# Fitting a Minibinder to a Cellobiose Transporter Subunit

How does a small protein grip a surface where greasy and charged groups lie side by side? Covering nonpolar side chains releases ordered water, but covering a polar group costs energy unless it finds a new partner. A largely helical site on PTS cellobiose transporter subunit IIA poses this problem for an 82-residue minibinder.

Target sequence: MDEDYEVAFQLIATAGNAKSEAVLAIRAAREGDFDGASKLMDSAQAQILDAHKLQTGLIQQEALGNPVPINIILVHAQDHLTSAMLMNDLAGELIELHSRVAAAGVSA

Starting binder sequence: SRRLTKEELRRVQRVGERSIRRLIKEKGDVEAAYKIKLLVDFIFDSNELGLPSDIVDVAKNAKSELIREFFEDLGIDLSALQ

Backbone model:
């Protein structure tokens, strides 16, 4: 039973890290640090993939007839995954937008 | 392997919504309805991440009646996703 909560906590931590790194990547791009933004997004995407692997494991076990209890910790973990996926998608779009603005030479 | 098409994703959404509505309204099974919501999210996420083989693995190995019935109702040819 404690093992079921371990995966939920891992999912919360991994998804949370991905979300935080995506936010920092947006901020780096806003400041013109596109190399830093790219490095942060690479790390965020690696965390997203790790979070997805954890979720895949839960879904696979559910499919095999080994469900975990649905409780508030698991629901919270699912919310973290959803928000991390969304933040990662939006961060990529915002970084691209900042890149296009910088390339257009708006200061000129 | 290929990603799901936009039309296939629309069908995932429609089958999921129909299943959730039936589970809640006709069976009062809120927990099963939440599991279907999670399965739909998983399919969308797997497709977005370029991992459609994860969808196939879940569908092929499913012993859960809830999950098997979902993929039967979905009716998408999963062999192309590999």
């Amino acid at each position: 039973m404690d093992e079921d909560y371990e995966v939920a906590f891992q999912l919360i931590a991994t998804a949370g890290n991905a979300k935080s790194e995506a936010v920092l990547a947006i901020r780096a791009a806003r400041e013109g640090d596109f190399d830093g933004a790219s490095k942060l997004m690479d790390s965020a995407q690696a965390q997203i993939l790790d979070a997805h692997k954890l979720q895949t494991g839960l879904i696979q076990q559910e499919a095999l007839g080994n469900p975990v209890p649905i409780n508030i910790i698991l629901v919270h973990a699912q919310d973290h995954l959803t928000s991390a996926m969304l933040m990662n998608d939006l961060a990529g779009e915002l970084i691209e937008l900042h890149s296009r603005v910088a390339a257009a030479g708006v200061s000129a | 392997s290929r990603r799901l098409t936009k039309e296939e994703l629309r069908r995932v959404q429609r089958v999921g919504e129909r299943s959730i509505r039936r589970l809640i309204k006709e069976k009062g099974d809120v927990e099963a309805a939440y599991k279907i919501k999670l399965l739909v999210d998983f399919i969308f996420d797997s497709n977005e991440l370029g991992l459609p083989s994860d969808i196939v693995d879940v569908a092929k190995n499913a012993k859960s009646e809830l999950i098997r019935e979902f993929f039967e109702d979905l009716g998408i040819d999963l062999s192309a996703l590999q």

All structures and changes in binding described here come from computation, and none from measurement. Each variant is made from, and compared with, the best design so far, called the parent sequence.

## Helix 2 and the adjoining loop

Binder Phe42, in helix 2, rests against target His52, Thr56 and Ile59. What does F42W do?

Prediction: Affinity rises sharply, and Trp42 joins the parent sequence. It keeps those neighbors and adds a hydrogen bond to target Thr56, although binder Asp54 loses its bond to target His52. The indole probably suits this mixed patch by offering both a broad face and an NH donor.

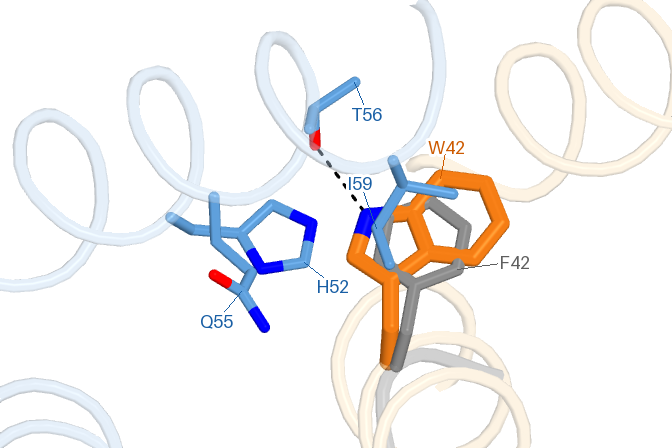
F42W beside target His52, Gln55, Thr56 and Ile59, with the old side chain gray, the new one orange and target residues blue. Here and below, any dashes link polar atoms that lie close in one sampled model; the text counts only contacts that most of the models share.

Binder Leu49 nestles among target Ile48, Leu49, His52 and Met85, while binder Leu51, in the next loop, grazes target Leu49 and His52. How do L49N and L51T fare together?

Prediction: Affinity falls. Asn49 only brushes target Leu49, and Thr51 has no lasting partner. Lost nonpolar contact is the likely cause, though the two mutations cannot be separated.

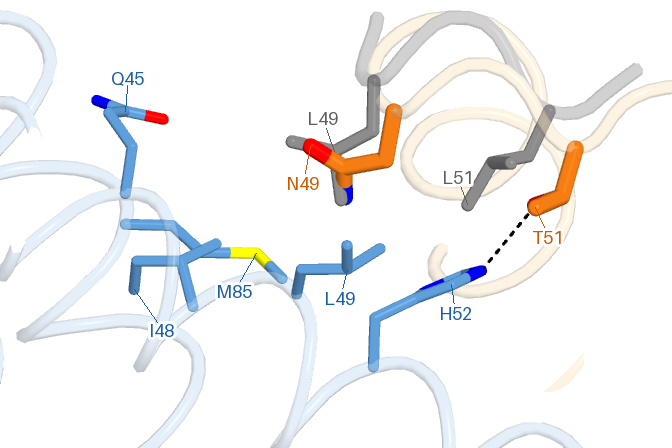
L49N and L51T with target Ile48, Leu49, His52 and Met85.

Binder Glu48 lies close to target Asp89. What follows from E48K?

Prediction: Affinity rises, and Lys48 is carried forward with Trp42. The lysine forms a salt bridge with target Asp89, so the gain probably comes from turning repulsion between acids into attraction.

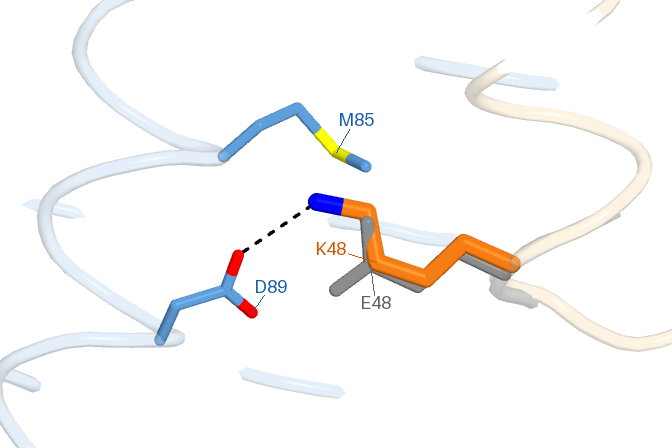
E48K with target Met85 and Asp89.

## Helices 2 and 4, and the loop before helix 4

Binder Leu49 sits in its cluster around target Ile48, and binder Ile67, in helix 4, touches target Ala63. What happens with L49E plus I67W?

Prediction: Affinity falls steeply, and the binder can no longer be placed reliably on the target. A charge among nonpolar groups could be responsible, as could an oversized ring at position 67.

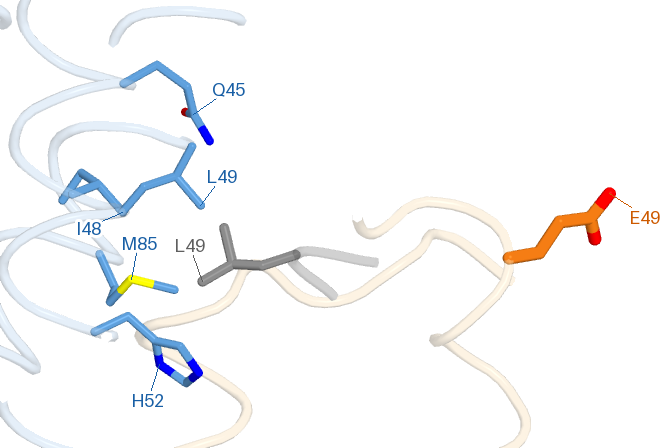
L49E laid onto the parent's pose, near target Ile48, Leu49, His52 and Met85.

Binder Lys35, in helix 2, lies along target Glu62 and Ile70 and forms a salt bridge with the glutamate. Where does K35L lead?

Prediction: There is a large fall in affinity, with no dependable bound arrangement. Leucine could presumably still meet target Ile70, but it cannot pair with an acid, which suggests that the salt bridge matters.

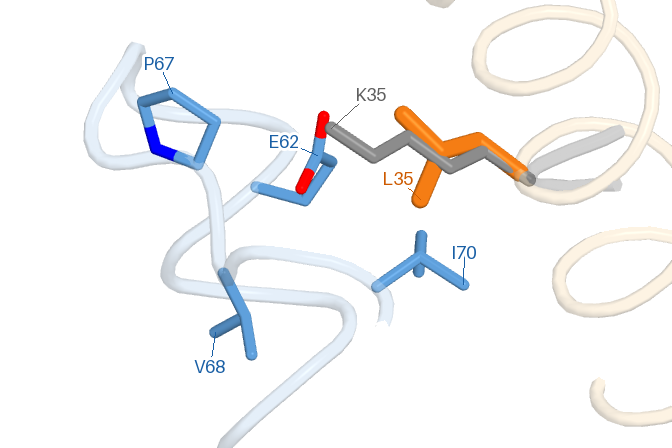
K35L laid onto the parent's pose, near target Glu62, Pro67, Val68 and Ile70.

Binder Ser64, in the loop before helix 4, touches target Ala63, and their backbones share a hydrogen bond. What comes of S64F?

Prediction: Affinity falls. Phe64 keeps both interactions and also reaches target Glu62 and Gly65, so the contacts do not explain the loss. Touching more of the target need not improve a design.

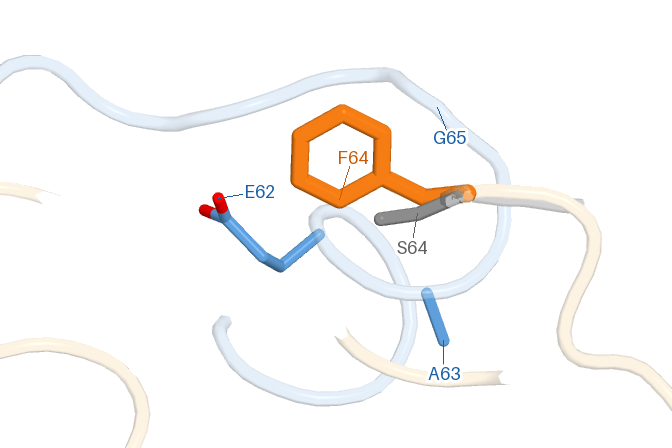
S64F with target Glu62, Ala63 and Gly65.

In the parent sequence, Trp42 meets target His52, Gln55, Thr56 and Ile59 and hydrogen-bonds to the threonine. With binder Lys48 now present, what does the reversal W42F do?

Prediction: It brings a fall in affinity, so Trp42 stays. Phenylalanine gives up the contact with target Gln55 and the bond to Thr56, supporting the idea that the indole's reach and donor are useful here.

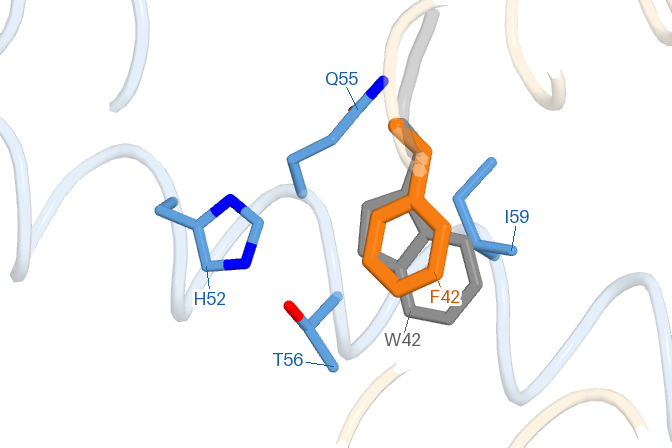
W42F with target His52, Gln55, Thr56 and Ile59.

Binder Ile67 leans on the small side chain of target Ala63. How does the design respond to I67N?

Prediction: Affinity falls sharply, and the binder's placement becomes uncertain. Asparagine is not much smaller than isoleucine, but it is polar. Position 67 may need nonpolar character to cover the alanine or to support the binder's own fold.

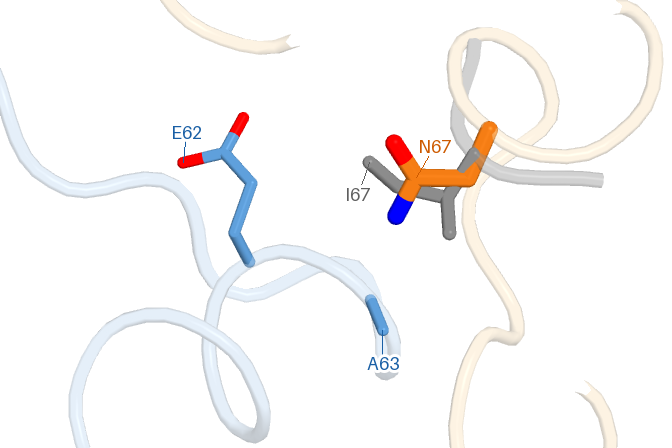
I67N laid onto the parent's pose, near target Glu62 and Ala63.

Return to binder Leu49, surrounded by target Ile48, Leu49, His52 and Met85. What does L49Q do by itself?

Prediction: Affinity falls a long way. Gln49 retains target Leu49 and His52 but loses Ile48 and Met85. Binder Trp42 also parts from target His52, while binder Asp54 settles against target Thr56. This single mutation suggests that the patch favors hydrocarbon, consistent with the earlier asparagine and glutamate variants.

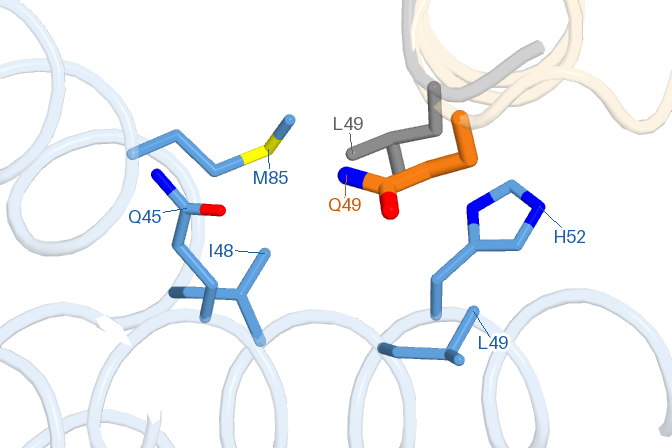
L49Q with target Ile48, Leu49, His52 and Met85.

## Across the helices and back to the loop

In helix 2, binder Leu38 contacts target Gln78, whereas binder Asp41 has no regular partner. What is the effect of L38S with D41Q?

Prediction: Affinity is about unchanged, and the parent sequence is kept. Ser38 and binder Tyr34 both gain hydrogen bonds to target Gln78, and Gln41 skims target Thr82. The polar bonds may roughly repay the loss of leucine's packing.

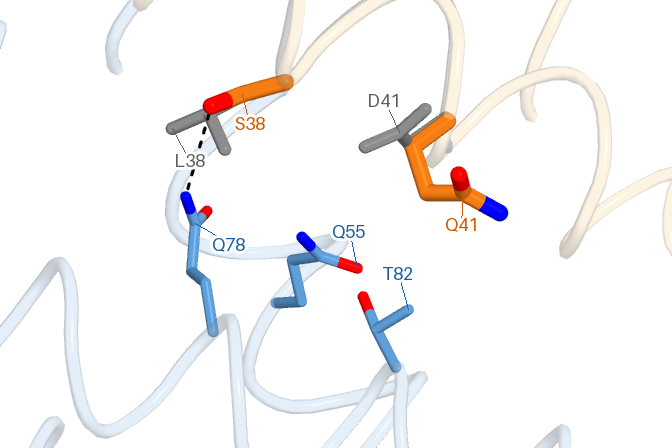
L38S and D41Q with target Gln55, Gln78 and Thr82.

Binder Asp57, in helix 3, makes no persistent contact, while binder Ile67 meets target Ala63. What about D57H combined with I67R?

Prediction: A steep fall in affinity follows. His57 reaches target Gln60, and Arg67 keeps target Ala63 while forming a salt bridge to Glu62. However, binder Ser64 loses its hold on target Ala63, backbone hydrogen bond included. Disturbing that loop plausibly outweighs the gains, though neither mutation can be singled out.

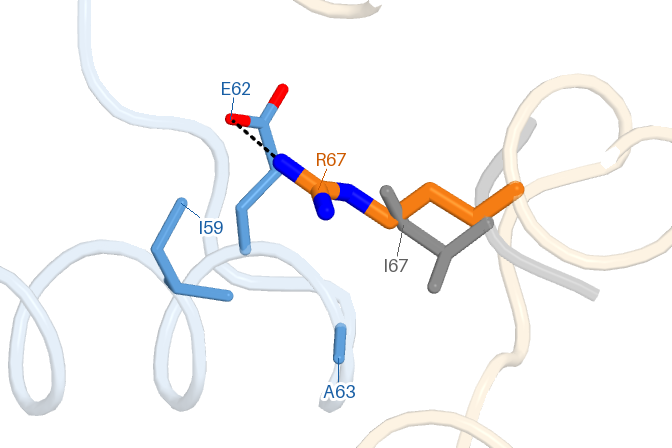
I67R with target Ile59, Glu62 and Ala63.

Binder Ser19, in helix 1, does not consistently touch the target. What does S19K bring?

Prediction: Affinity holds roughly level, and the mutation is not adopted. Lys19 finds no partner either, so its charge is probably too remote to matter.

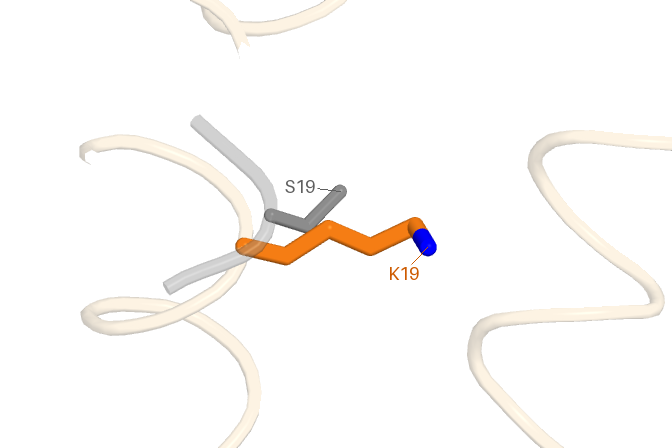
S19K, with no target residue near enough to draw.

Consider binder Ser64 again, resting against target Ala63 with their backbones bonded. How does S64N turn out?

Prediction: Affinity falls heavily. The binder shifts, Asn64 loses regular contact with the target, and binder Trp42 separates from target His52. Since the larger phenylalanine preserves the backbone bond, size alone is an unlikely explanation. Asparagine may favor a different loop shape.

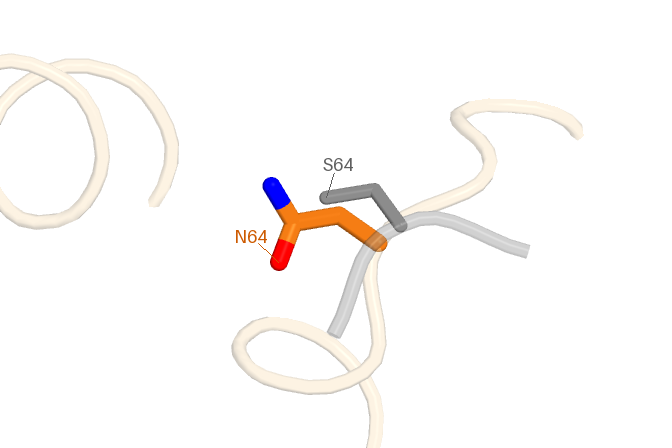
S64N, with the old binder laid onto the new pose and no target residue near enough to draw.

Binder Val58, in helix 3, sits against target Ile59. What should we expect of V58Y?

Prediction: The fall in affinity is large. Tyr58 keeps target Ile59 and extends to Ala63, but binder Ser64 and Ile67 both lose that alanine, and the serine's backbone bond goes too. The ring appears to displace its neighbors.

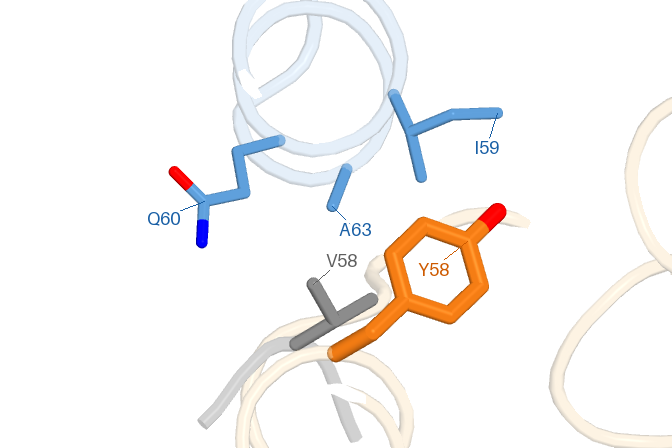
V58Y with target Ile59, Gln60 and Ala63.

## The face of helix 2 and neighboring helix 3

Binder Asp45, in helix 2, lies against target Met85. Which way does D45S move things?

Prediction: Affinity falls. Ser45 still touches target Met85 and adds a hydrogen bond to target His52, so the contacts leave this result unexplained.

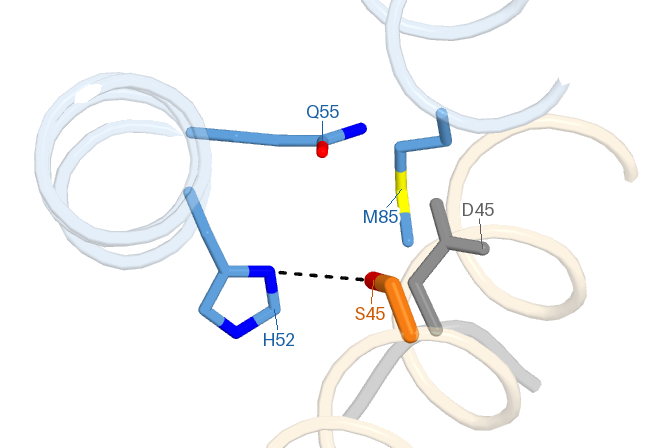
D45S with target His52, Gln55 and Met85.

And what if the same aspartate, beside target Met85, undergoes D45N?

Prediction: Affinity stays about the same, and the parent sequence keeps Asp45. Asn45 maintains the methionine contact, and binder Glu31 gains a hydrogen bond to the backbone of target Ile70. Set beside the serine result, this suggests that shape matters more than charge at position 45.

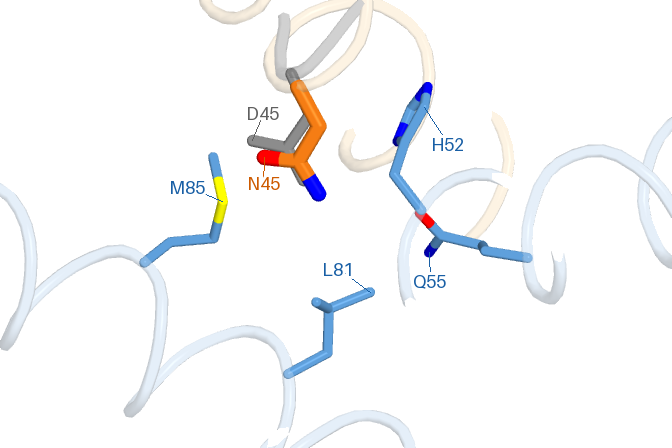
D45N with target His52, Gln55, Leu81 and Met85.

Binder Leu38 meets target Gln78, and binder Asp54, in helix 3, has only glancing contact with target Thr56. What results from L38G with D54P?

Prediction: Affinity falls markedly. Gly38 loses touch with the target, although Pro54 rests on target Thr56 and binder Asp57 gains a hydrogen bond to target Gln60. Glycine and proline can both destabilize helices, so either might contribute, as might the missing side chain at 38.

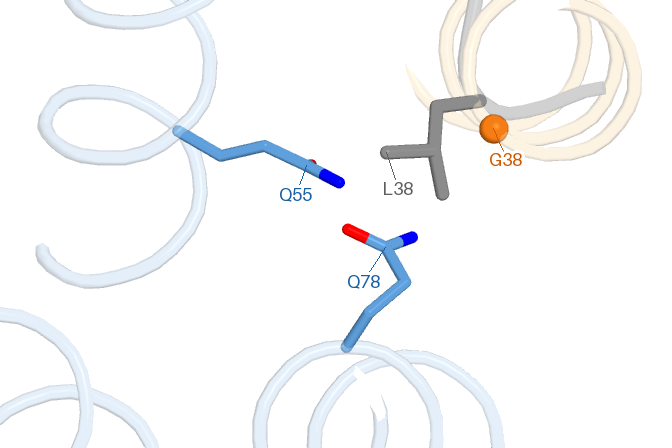
L38G with target Gln55 and Gln78.

Binder Glu31, in helix 2, touches target Ile70, and binder Leu38 adjoins target Gln78. What do E31K and L38M do together?

Prediction: Affinity rises, and both mutations are kept. Lys31 stays on target Ile70, while Met38 spans target Leu74 and Gln78. Binder Tyr34 also gains contact with that glutamine, though binder Leu49 loses target Met85. Methionine's flexible reach may help, as may a positive charge facing an acidic target, but neither is tested alone.

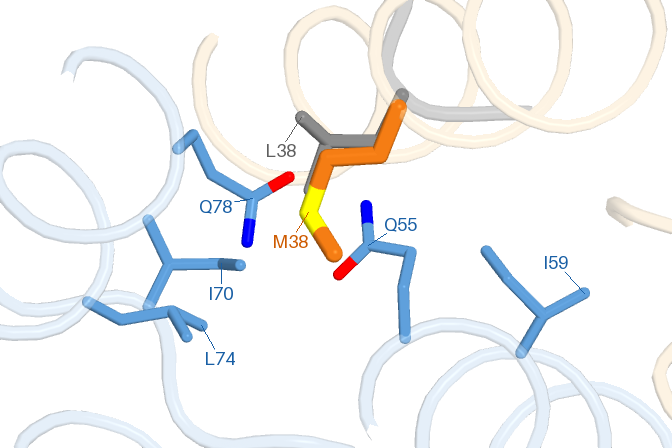
L38M with target Gln55, Ile59, Ile70, Leu74 and Gln78.

## The whole interface

That last variant is the best overall. It carries E31K, L38M, F42W and E48K, with a confidently modelled interface and a predicted affinity far above the starting design's.

Final binder sequence: SRRLTKEELRRVQRVGERSIRRLIKEKGDVKAAYKIKMLVDWIFDSNKLGLPSDIVDVAKNAKSELIREFFEDLGIDLSALQ

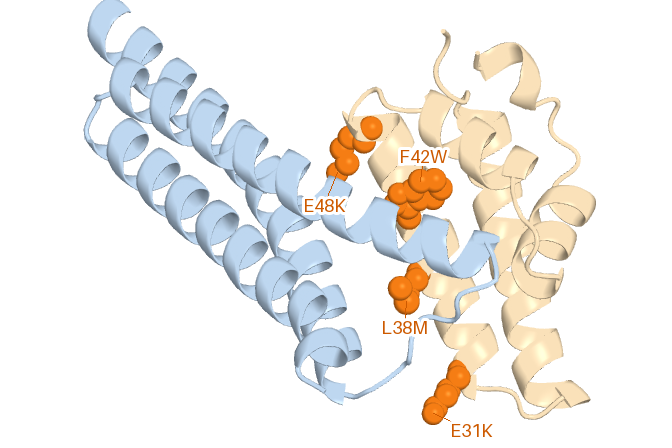
The final complex, with the target pale blue, the binder pale orange and side chains changed from the start as orange spheres.

So what does this target want? Along binder helix 2, the predictions favor tryptophan at 42, covering target His52 and Ile59 while bonding to Thr56, and a nonpolar leucine at 49, beside target Ile48. They favor lysines at 35 and 48, opposite target Glu62 and Asp89 respectively. Binder Lys31 and Met38 are favored as a pair, and position 45 accepts aspartate or asparagine more readily than serine.

Around target Ile59 and Ala63, the predictions favor keeping the binder's close fit: compact Val58, small Ser64 with its backbone hydrogen bond, and aliphatic Ile67. They argue against polar residues at 49 or 67, leucine at 35, larger side chains at 58 or 64, and glycine at 38 combined with proline at 54. Above all, they favor new contacts that leave the loop's hold on target Ala63 intact.